Interviewer: The target is a DUF4258 domain-containing protein from Algoriphagus, possibly just one domain of it, and the site is a mostly helical surface with adjoining loops. The binder is an antibody Fv.

Target sequence: MNQKAFEKIRKIAFNALEPVDRESLTESWEDAVVKESENQFLVTFKTFEDLIKGPLTVLIDKKTKEVLMIQPRG

Starting Fv: VH: EVQLVESGGGLVQPGGSLRLSCAASGFTLSKYDMHWVRQAPGKGLEWVAYITATGRTTSYADSVKGRFTISADTSKNTAYLQMNSLRAEDTAVYYCARELSRYYGALDYWGQGTLVTVSS VL: DIQMTQSPSSLSASVGDRVTITCRASQSINNDLAWYQQKPGKAPKLLIYSASRLQSGVPSRFSGSRSGTDFTLTISSLQPEDFATYYCQQSLDLNYTFGQGTKVEIK

This is the structural model for those sequences.
Amino acid sequence: MNQKAFEKIRKIAFNALEPVDRESLTESWEDAVVKESENQFLVTFKTFEDLIKGPLTVLIDKKTKEVLMIQPRG
Amino acid sequence: EVQLVESGGGLVQPGGSLRLSCAASGFTLSKYDMHWVRQAPGKGLEWVAYITATGRTTSYADSVKGRFTISADTSKNTAYLQMNSLRAEDTAVYYCARELSRYYGALDYWGQGTLVTVSS
Amino acid sequence: DIQMTQSPSSLSASVGDRVTITCRASQSINNDLAWYQQKPGKAPKLLIYSASRLQSGVPSRFSGSRSGTDFTLTISSLQPEDFATYYCQQSLDLNYTFGQGTKVEIK
């Protein structure tokens, strides 16, 4: 997967966040970490609540680009 | 009051170049993603280009890739569209638009548009 | 690229009618869909964002809904100022796409 494809995946994940979570980001969505598994992308954003709530991660189906869930925090 | 004012349109021959400007007021350009959208006479809307608030990411419609460049100058609170290798099918009114912050990809403020005519 | 197929291309209606306009996405776009109204010689005006959320200042007779990849704009009771062309627009990733538009005309 090339660099531009990860940009799209980061954007899809960012667009899935609720407004309150978007406001909690400490970096641009462009800096989100993308991990790739066999069937999914895991997109992790840094927030000012990470020490209390854990990381903010969005799961995306690799084939369909559908947002599968936002991982529970805590 | 949020306002976007496009300028730089005009008549140009095929193969020519133009630079469009989008002067923003009432908000800080560097906090919003900015878009260009065009509309050929009597036709529908066509998305052209987008630049993120940070200026780090740009994206283009396939029809303009390699010919058009979106950019922003935050010191002038102005976005630009450099259009090279213009073709007759690029003839359109060009709008700049601001993406609604925090509410996904919707364009909440638009300029009045500037006409680009590409003709021999 | 994600294609947005809008229907109908045009319709004629009377003041007071319930009007529905549909956009179908060629793939899943989640709720990343907006609706715009455009009158001749004017820039488009945002009506609905995130598929179903009403933009500030837009009358409550406008509403949006989603069923899978089908998105609907509804005008519950058409008013004289609602005769215009309506566009849907997807914003799933970095590549944005408009539907071809639906012209709503007075009957």

How do they meet?

Designer: The light chain's third CDR lies against E7, K8, K11, I12 and N15. The heavy chain's second CDR meets E30 and D31, and its third reaches R22. H: and L: mark heavy and light residues, numbered sequentially along each chain; unprefixed residues are the target's. Every structure and outcome here is a prediction, with no measured affinity behind it.

Interviewer: With that Fv as the reference, what do H:T57S and L:L92F do?

Designer: Predicted affinity decreases. Serine still hydrogen-bonds to E30 and adds E7, but loses threonine's backbone bond to E30. Phenylalanine spreads from I12 to K8 and K65. Either swap could be responsible.

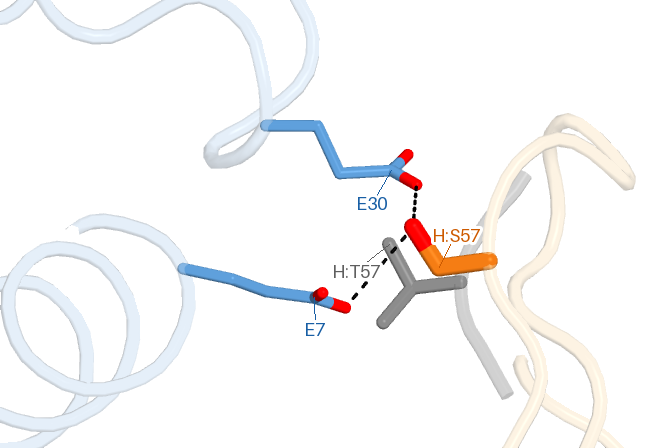
H:T57S near E7 and E30, with the old side chain gray, the new one orange and target residues blue. Throughout, dashed lines are the polar contacts of just the one model drawn; the text follows the consensus of the predictions, so the two can differ.

Interviewer: How about L:S28E with L:L94F?

Designer: The modelled interaction gets weaker. Serine grazes E66, whereas glutamate finds no lasting partner, perhaps because their charges repel. Phenylalanine covers E7, K8 and K11 just as leucine does, so its bulk adds no partners.

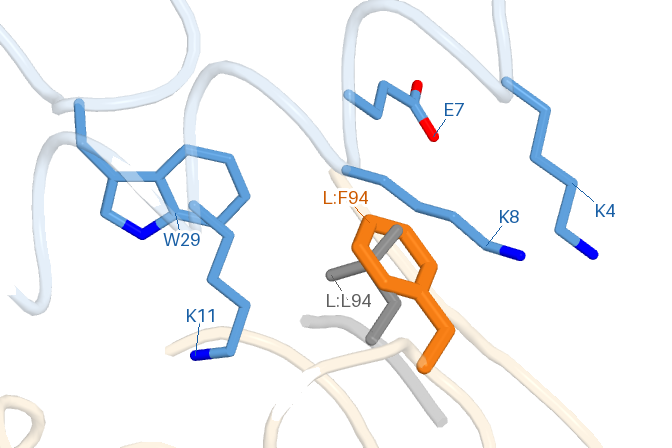
L:L94F beside E7, K8 and K11.

Interviewer: And H:L100D with H:S101Q?

Designer: Predicted affinity increases, and this becomes the reference. Neither old residue holds the target steadily, nor does the new aspartate. Glutamine, however, rests against F14 and makes a backbone hydrogen bond with R22, while H:E99 gains a salt bridge to K11. The two swaps share the credit.

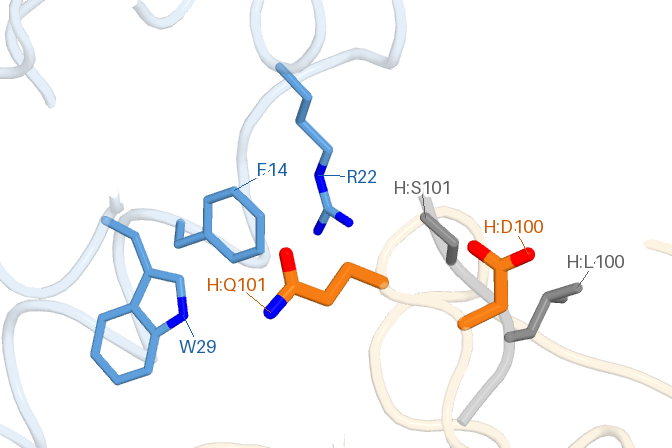
H:L100D and H:S101Q with F14, R22 and W29.

Interviewer: What does L:N95I do?

Designer: Predicted affinity is about the same, so the reference stays. Asparagine only brushes K8, and isoleucine has no steady contact. Elsewhere, two heavy-chain links to K11 vanish and two light-chain links appear, possibly cancelling out.

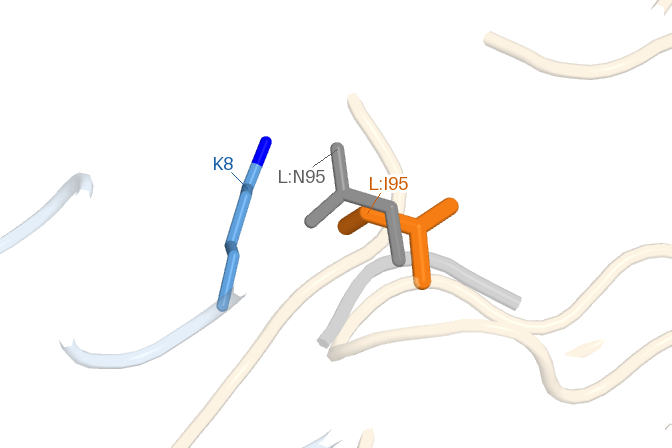
L:N95I near K8.

Interviewer: Take L:S28H with L:L92W.

Designer: That design is less likely to bind, by the model. Histidine leans on E66 and tryptophan spans K8, I12 and K65, but leucine's backbone bond to N15 disappears. So do the bonds from L:N30 to V67 and from H:Y50 and H:E99 to K11. Broader coverage may not repay those losses.

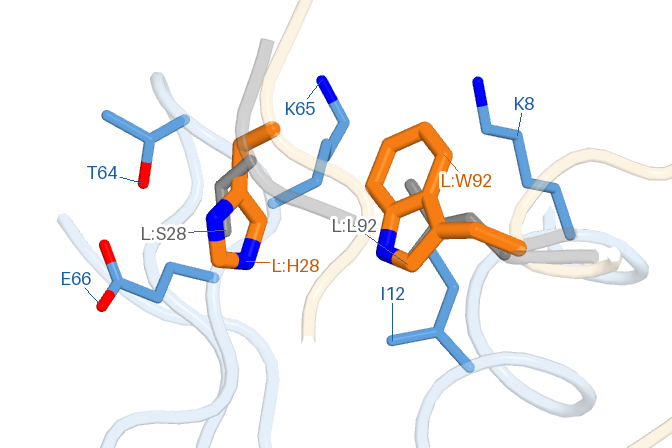
L:S28H and L:L92W with K8, I12, K65 and E66.

Interviewer: What about H:D33E and H:T52S?

Designer: The modelled interaction gets stronger, giving a new reference. Aspartate has no stable contact, but glutamate, one carbon longer, forms a salt bridge with K11 and a hydrogen bond with W29. Serine keeps threonine's hydrogen bond to E30. The extra reach is a plausible explanation, though the swaps come together.

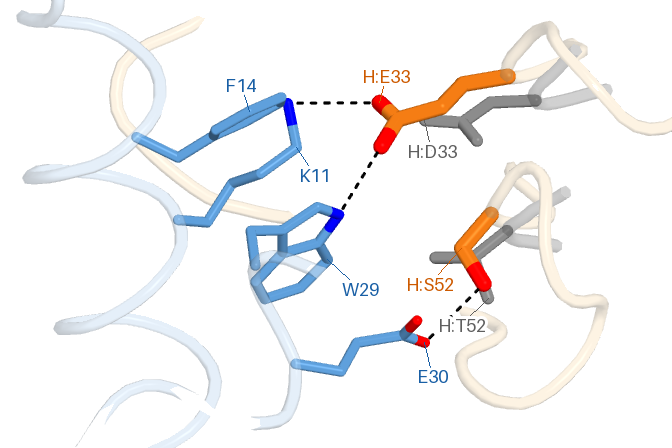
H:D33E and H:T52S with K11, W29 and E30.

Interviewer: How does H:Y104K fare?

Designer: Predicted affinity hardly moves, and the swap is not kept. Lysine lies against F14 and R22, as tyrosine does, and adds N15. Its long carbon chain may stand in for the ring.

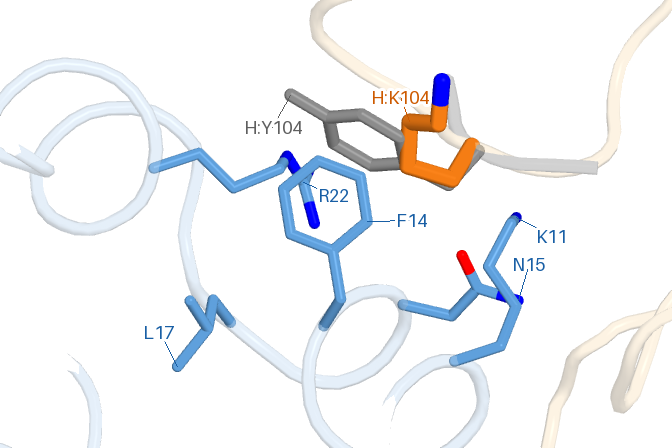
H:Y104K beside F14, N15 and R22.

Interviewer: And L:N30W?

Designer: Predicted affinity is much lower. Asparagine hydrogen-bonds to the backbone of V67; tryptophan touches that residue without the bond, and L:S28 loses its bond to E66. This loop seems to suit a compact polar partner.

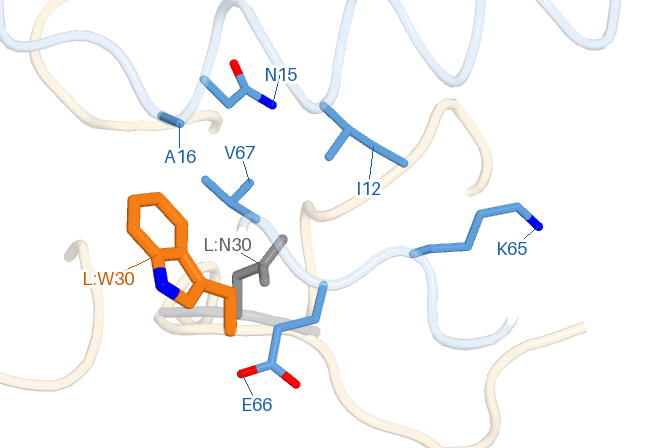
L:N30W near K65, E66 and V67.

Interviewer: What follows from H:T54R with L:L92I?

Designer: A large decrease in predicted affinity. Threonine's hydrogen bond to E30 goes, and arginine, despite its complementary charge, finds no steady contact. Isoleucine stays against I12 but lacks leucine's backbone bond to N15. Either loss could matter.

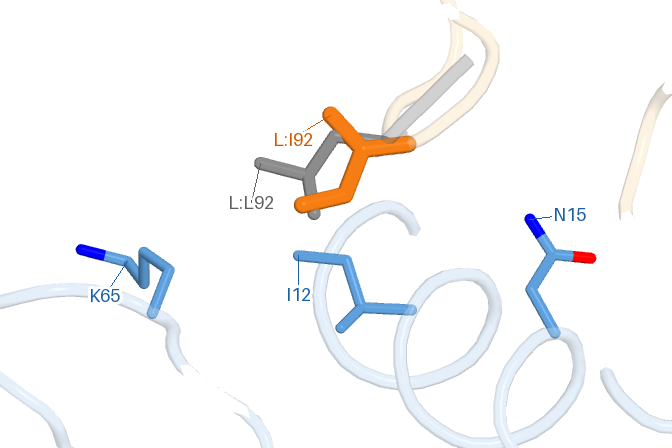
L:L92I with I12, N15 and K65.

Interviewer: Consider H:S52D and L:D93W.

Designer: By the model, binding is far less likely. There is no trustworthy pose, so the new contacts are unknown. I can only infer that aspartate might repel E30, serine's hydrogen-bond partner, or that tryptophan might crowd K8 and I12.

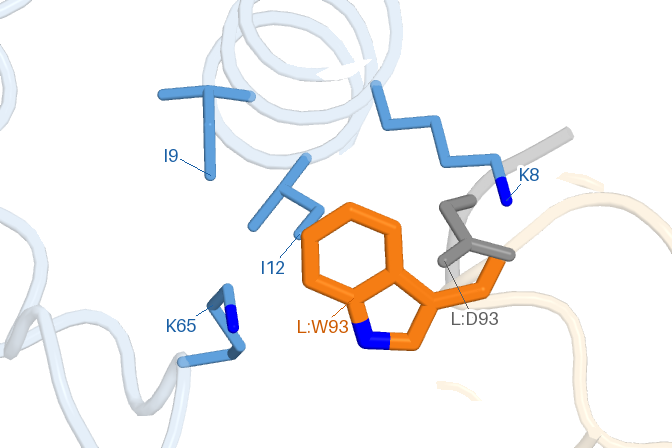
L:D93W laid onto the reference's pose, near K8 and I12.

Interviewer: What about L:L92N with L:L94F?

Designer: Predicted affinity is lower. Asparagine only skims I12, giving up leucine's hydrophobic contact and its backbone bond to N15. Phenylalanine again meets the same residues as the leucine it replaces. Neither swap appears alone, so the cause stays open.

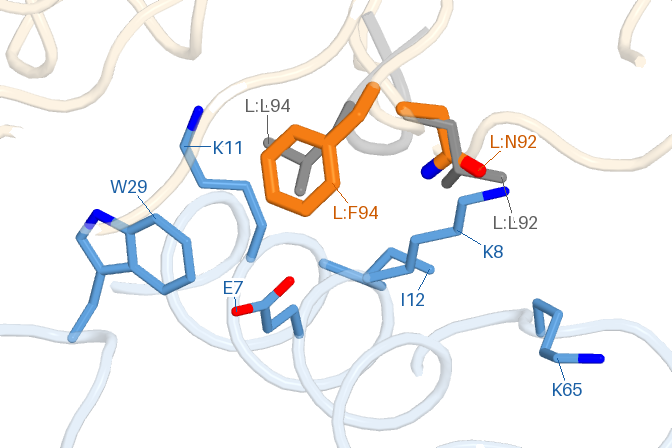
L:L92N and L:L94F with E7, K8, K11, I12 and W29.

Interviewer: And H:Y104E with L:R53D?

Designer: The modelled interaction weakens. Glutamate gains a salt bridge to R22 but gives up tyrosine's contact with F14. In the light chain's second CDR, aspartate forfeits arginine's salt bridge to E18. The new charge pair apparently fails to offset these losses.

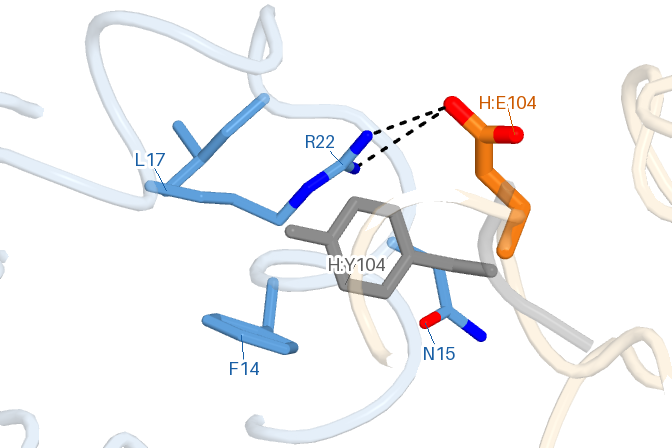
H:Y104E near F14, N15 and R22.

Interviewer: What does L:D93M do alone?

Designer: Predicted affinity decreases sharply. Aspartate sits against both K8 and I12, while methionine keeps only I12, and the first light CDR loses contacts with E66 and V67. A short acid probably suits the neighbouring lysine better.

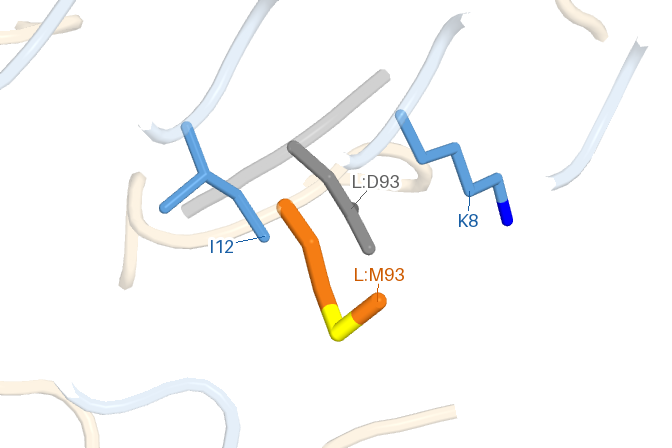
L:D93M beside K8 and I12.

Interviewer: How about L:D32R?

Designer: The model makes it less likely to bind. Aspartate scarcely reaches N15, whereas arginine presses against it and hydrogen-bonds to its backbone. But L:N30 loses its bond to V67, and H:Y104 leaves F14. The long side chain may disturb its neighbours.

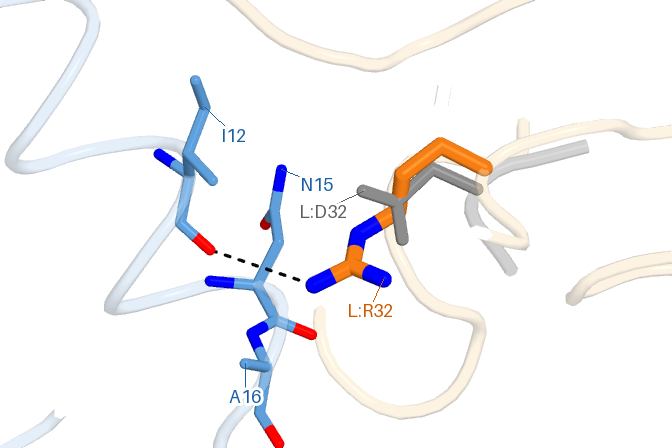
L:D32R with I12, N15 and A16.

Interviewer: And H:T57E?

Designer: The modelled interaction gets much weaker. Glutamate gains a salt bridge to K4 and keeps the backbone bond to E30, but loses threonine's other hydrogen bond there. It also puts negative charge close to E7 and E30, so repulsion is a likely cause.

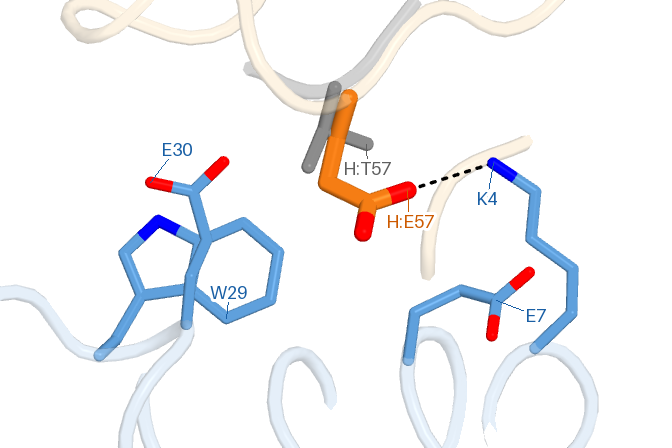
H:T57E among K4, E7, W29 and E30.

Interviewer: What happens with L:S28R and L:N30H?

Designer: Predicted affinity decreases. Arginine replaces serine's hydrogen bond to E66 with a salt bridge, but framework residue L:R66 loses its own bridge to that glutamate. Histidine touches E66 and V67 yet, like tryptophan, lacks the bond to the V67 backbone.

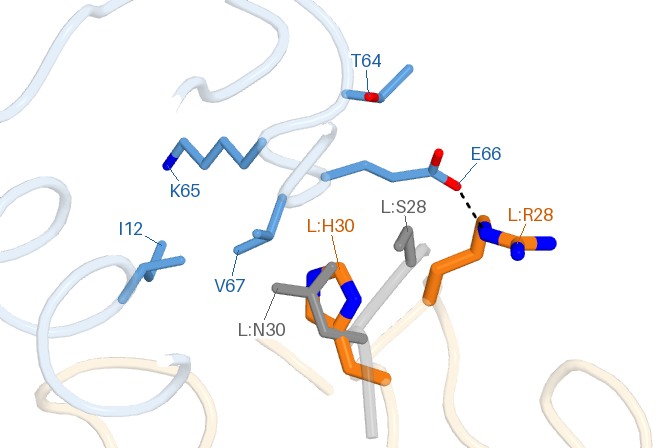
L:S28R and L:N30H with K65, E66 and V67.

Interviewer: What does L:D32G do?

Designer: Predicted affinity is higher, and this design becomes the reference. Glycine loses even aspartate's faint contact with N15. However, H:Y103 now settles against A16 and E18, and H:Y104 leaves F14 and R22 to form a backbone-to-backbone hydrogen bond with N15. Removing the side chain plausibly makes room for that loop, which also fits arginine's poorer result.

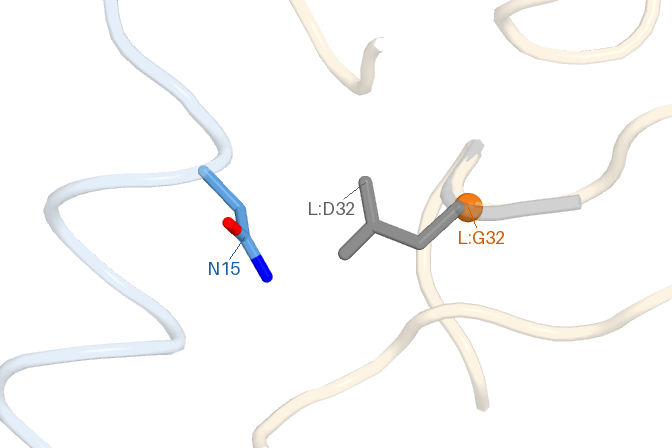
L:D32G near N15.

Interviewer: And the reversions H:E33D and H:Q101S?

Designer: The modelled interaction is weaker. Aspartate hardly reaches K11, losing glutamate's salt bridge and its bond to W29. Serine keeps the backbone bond to R22, but H:Y103 loses A16 and H:Y104 its backbone bond to N15. This supports glutamate's reach without isolating it.

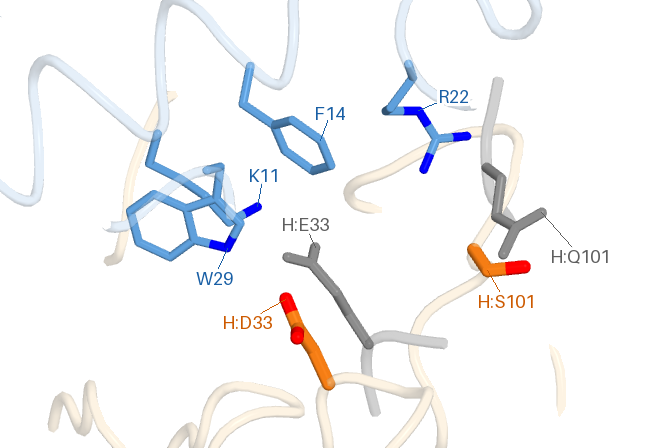
H:E33D and H:Q101S with K11, F14, R22 and W29.

Interviewer: Which design is best overall?

Designer: The one carrying H:D33E, H:T52S, H:L100D, H:S101Q and L:D32G. Its predicted affinity is far higher than the starting Fv's, and its interface is modelled with confidence.

Its sequence: VH: EVQLVESGGGLVQPGGSLRLSCAASGFTLSKYEMHWVRQAPGKGLEWVAYISATGRTTSYADSVKGRFTISADTSKNTAYLQMNSLRAEDTAVYYCAREDQRYYGALDYWGQGTLVTVSS VL: DIQMTQSPSSLSASVGDRVTITCRASQSINNGLAWYQQKPGKAPKLLIYSASRLQSGVPSRFSGSRSGTDFTLTISSLQPEDFATYYCQQSLDLNYTFGQGTKVEIK

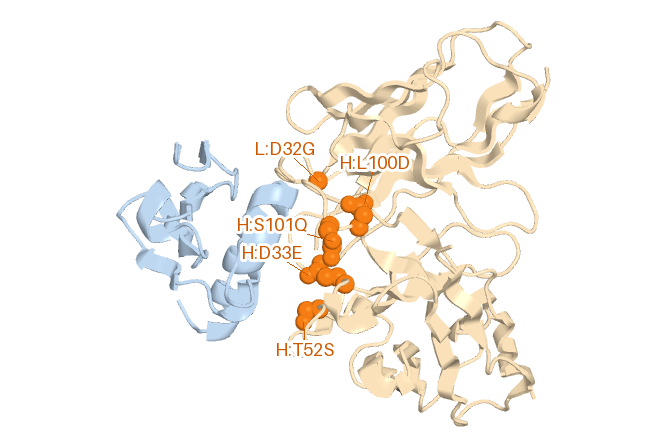
The whole final complex, with the target pale blue, the binder pale orange and changed side chains as orange spheres.

Interviewer: So what does this target want?

Designer: The predictions favor an acid long enough to reach K11, as H:E33 does, and small hydroxyl residues facing E30: H:S52, H:T54 and H:T57. Opposite charges pair H:R56 with D31, L:R53 with E18 and L:R66 with E66.

Along the K8 and I12 helix, they favor aspartate at L:93 between leucines at L:92 and L:94, although the leucines are only replaced in paired swaps. L:N30 supplies a compact amide for the V67 backbone. H:Q101 and H:R102 hold R22 through backbone bonds, and glycine at L:32 appears to let H:Y103 and H:Y104 settle around N15 and A16.

They disfavor acid at H:57, bulk at L:30 or L:32, and methionine at L:93. A new salt bridge or wider contact is no sure gain in predicted affinity when it costs existing bonds.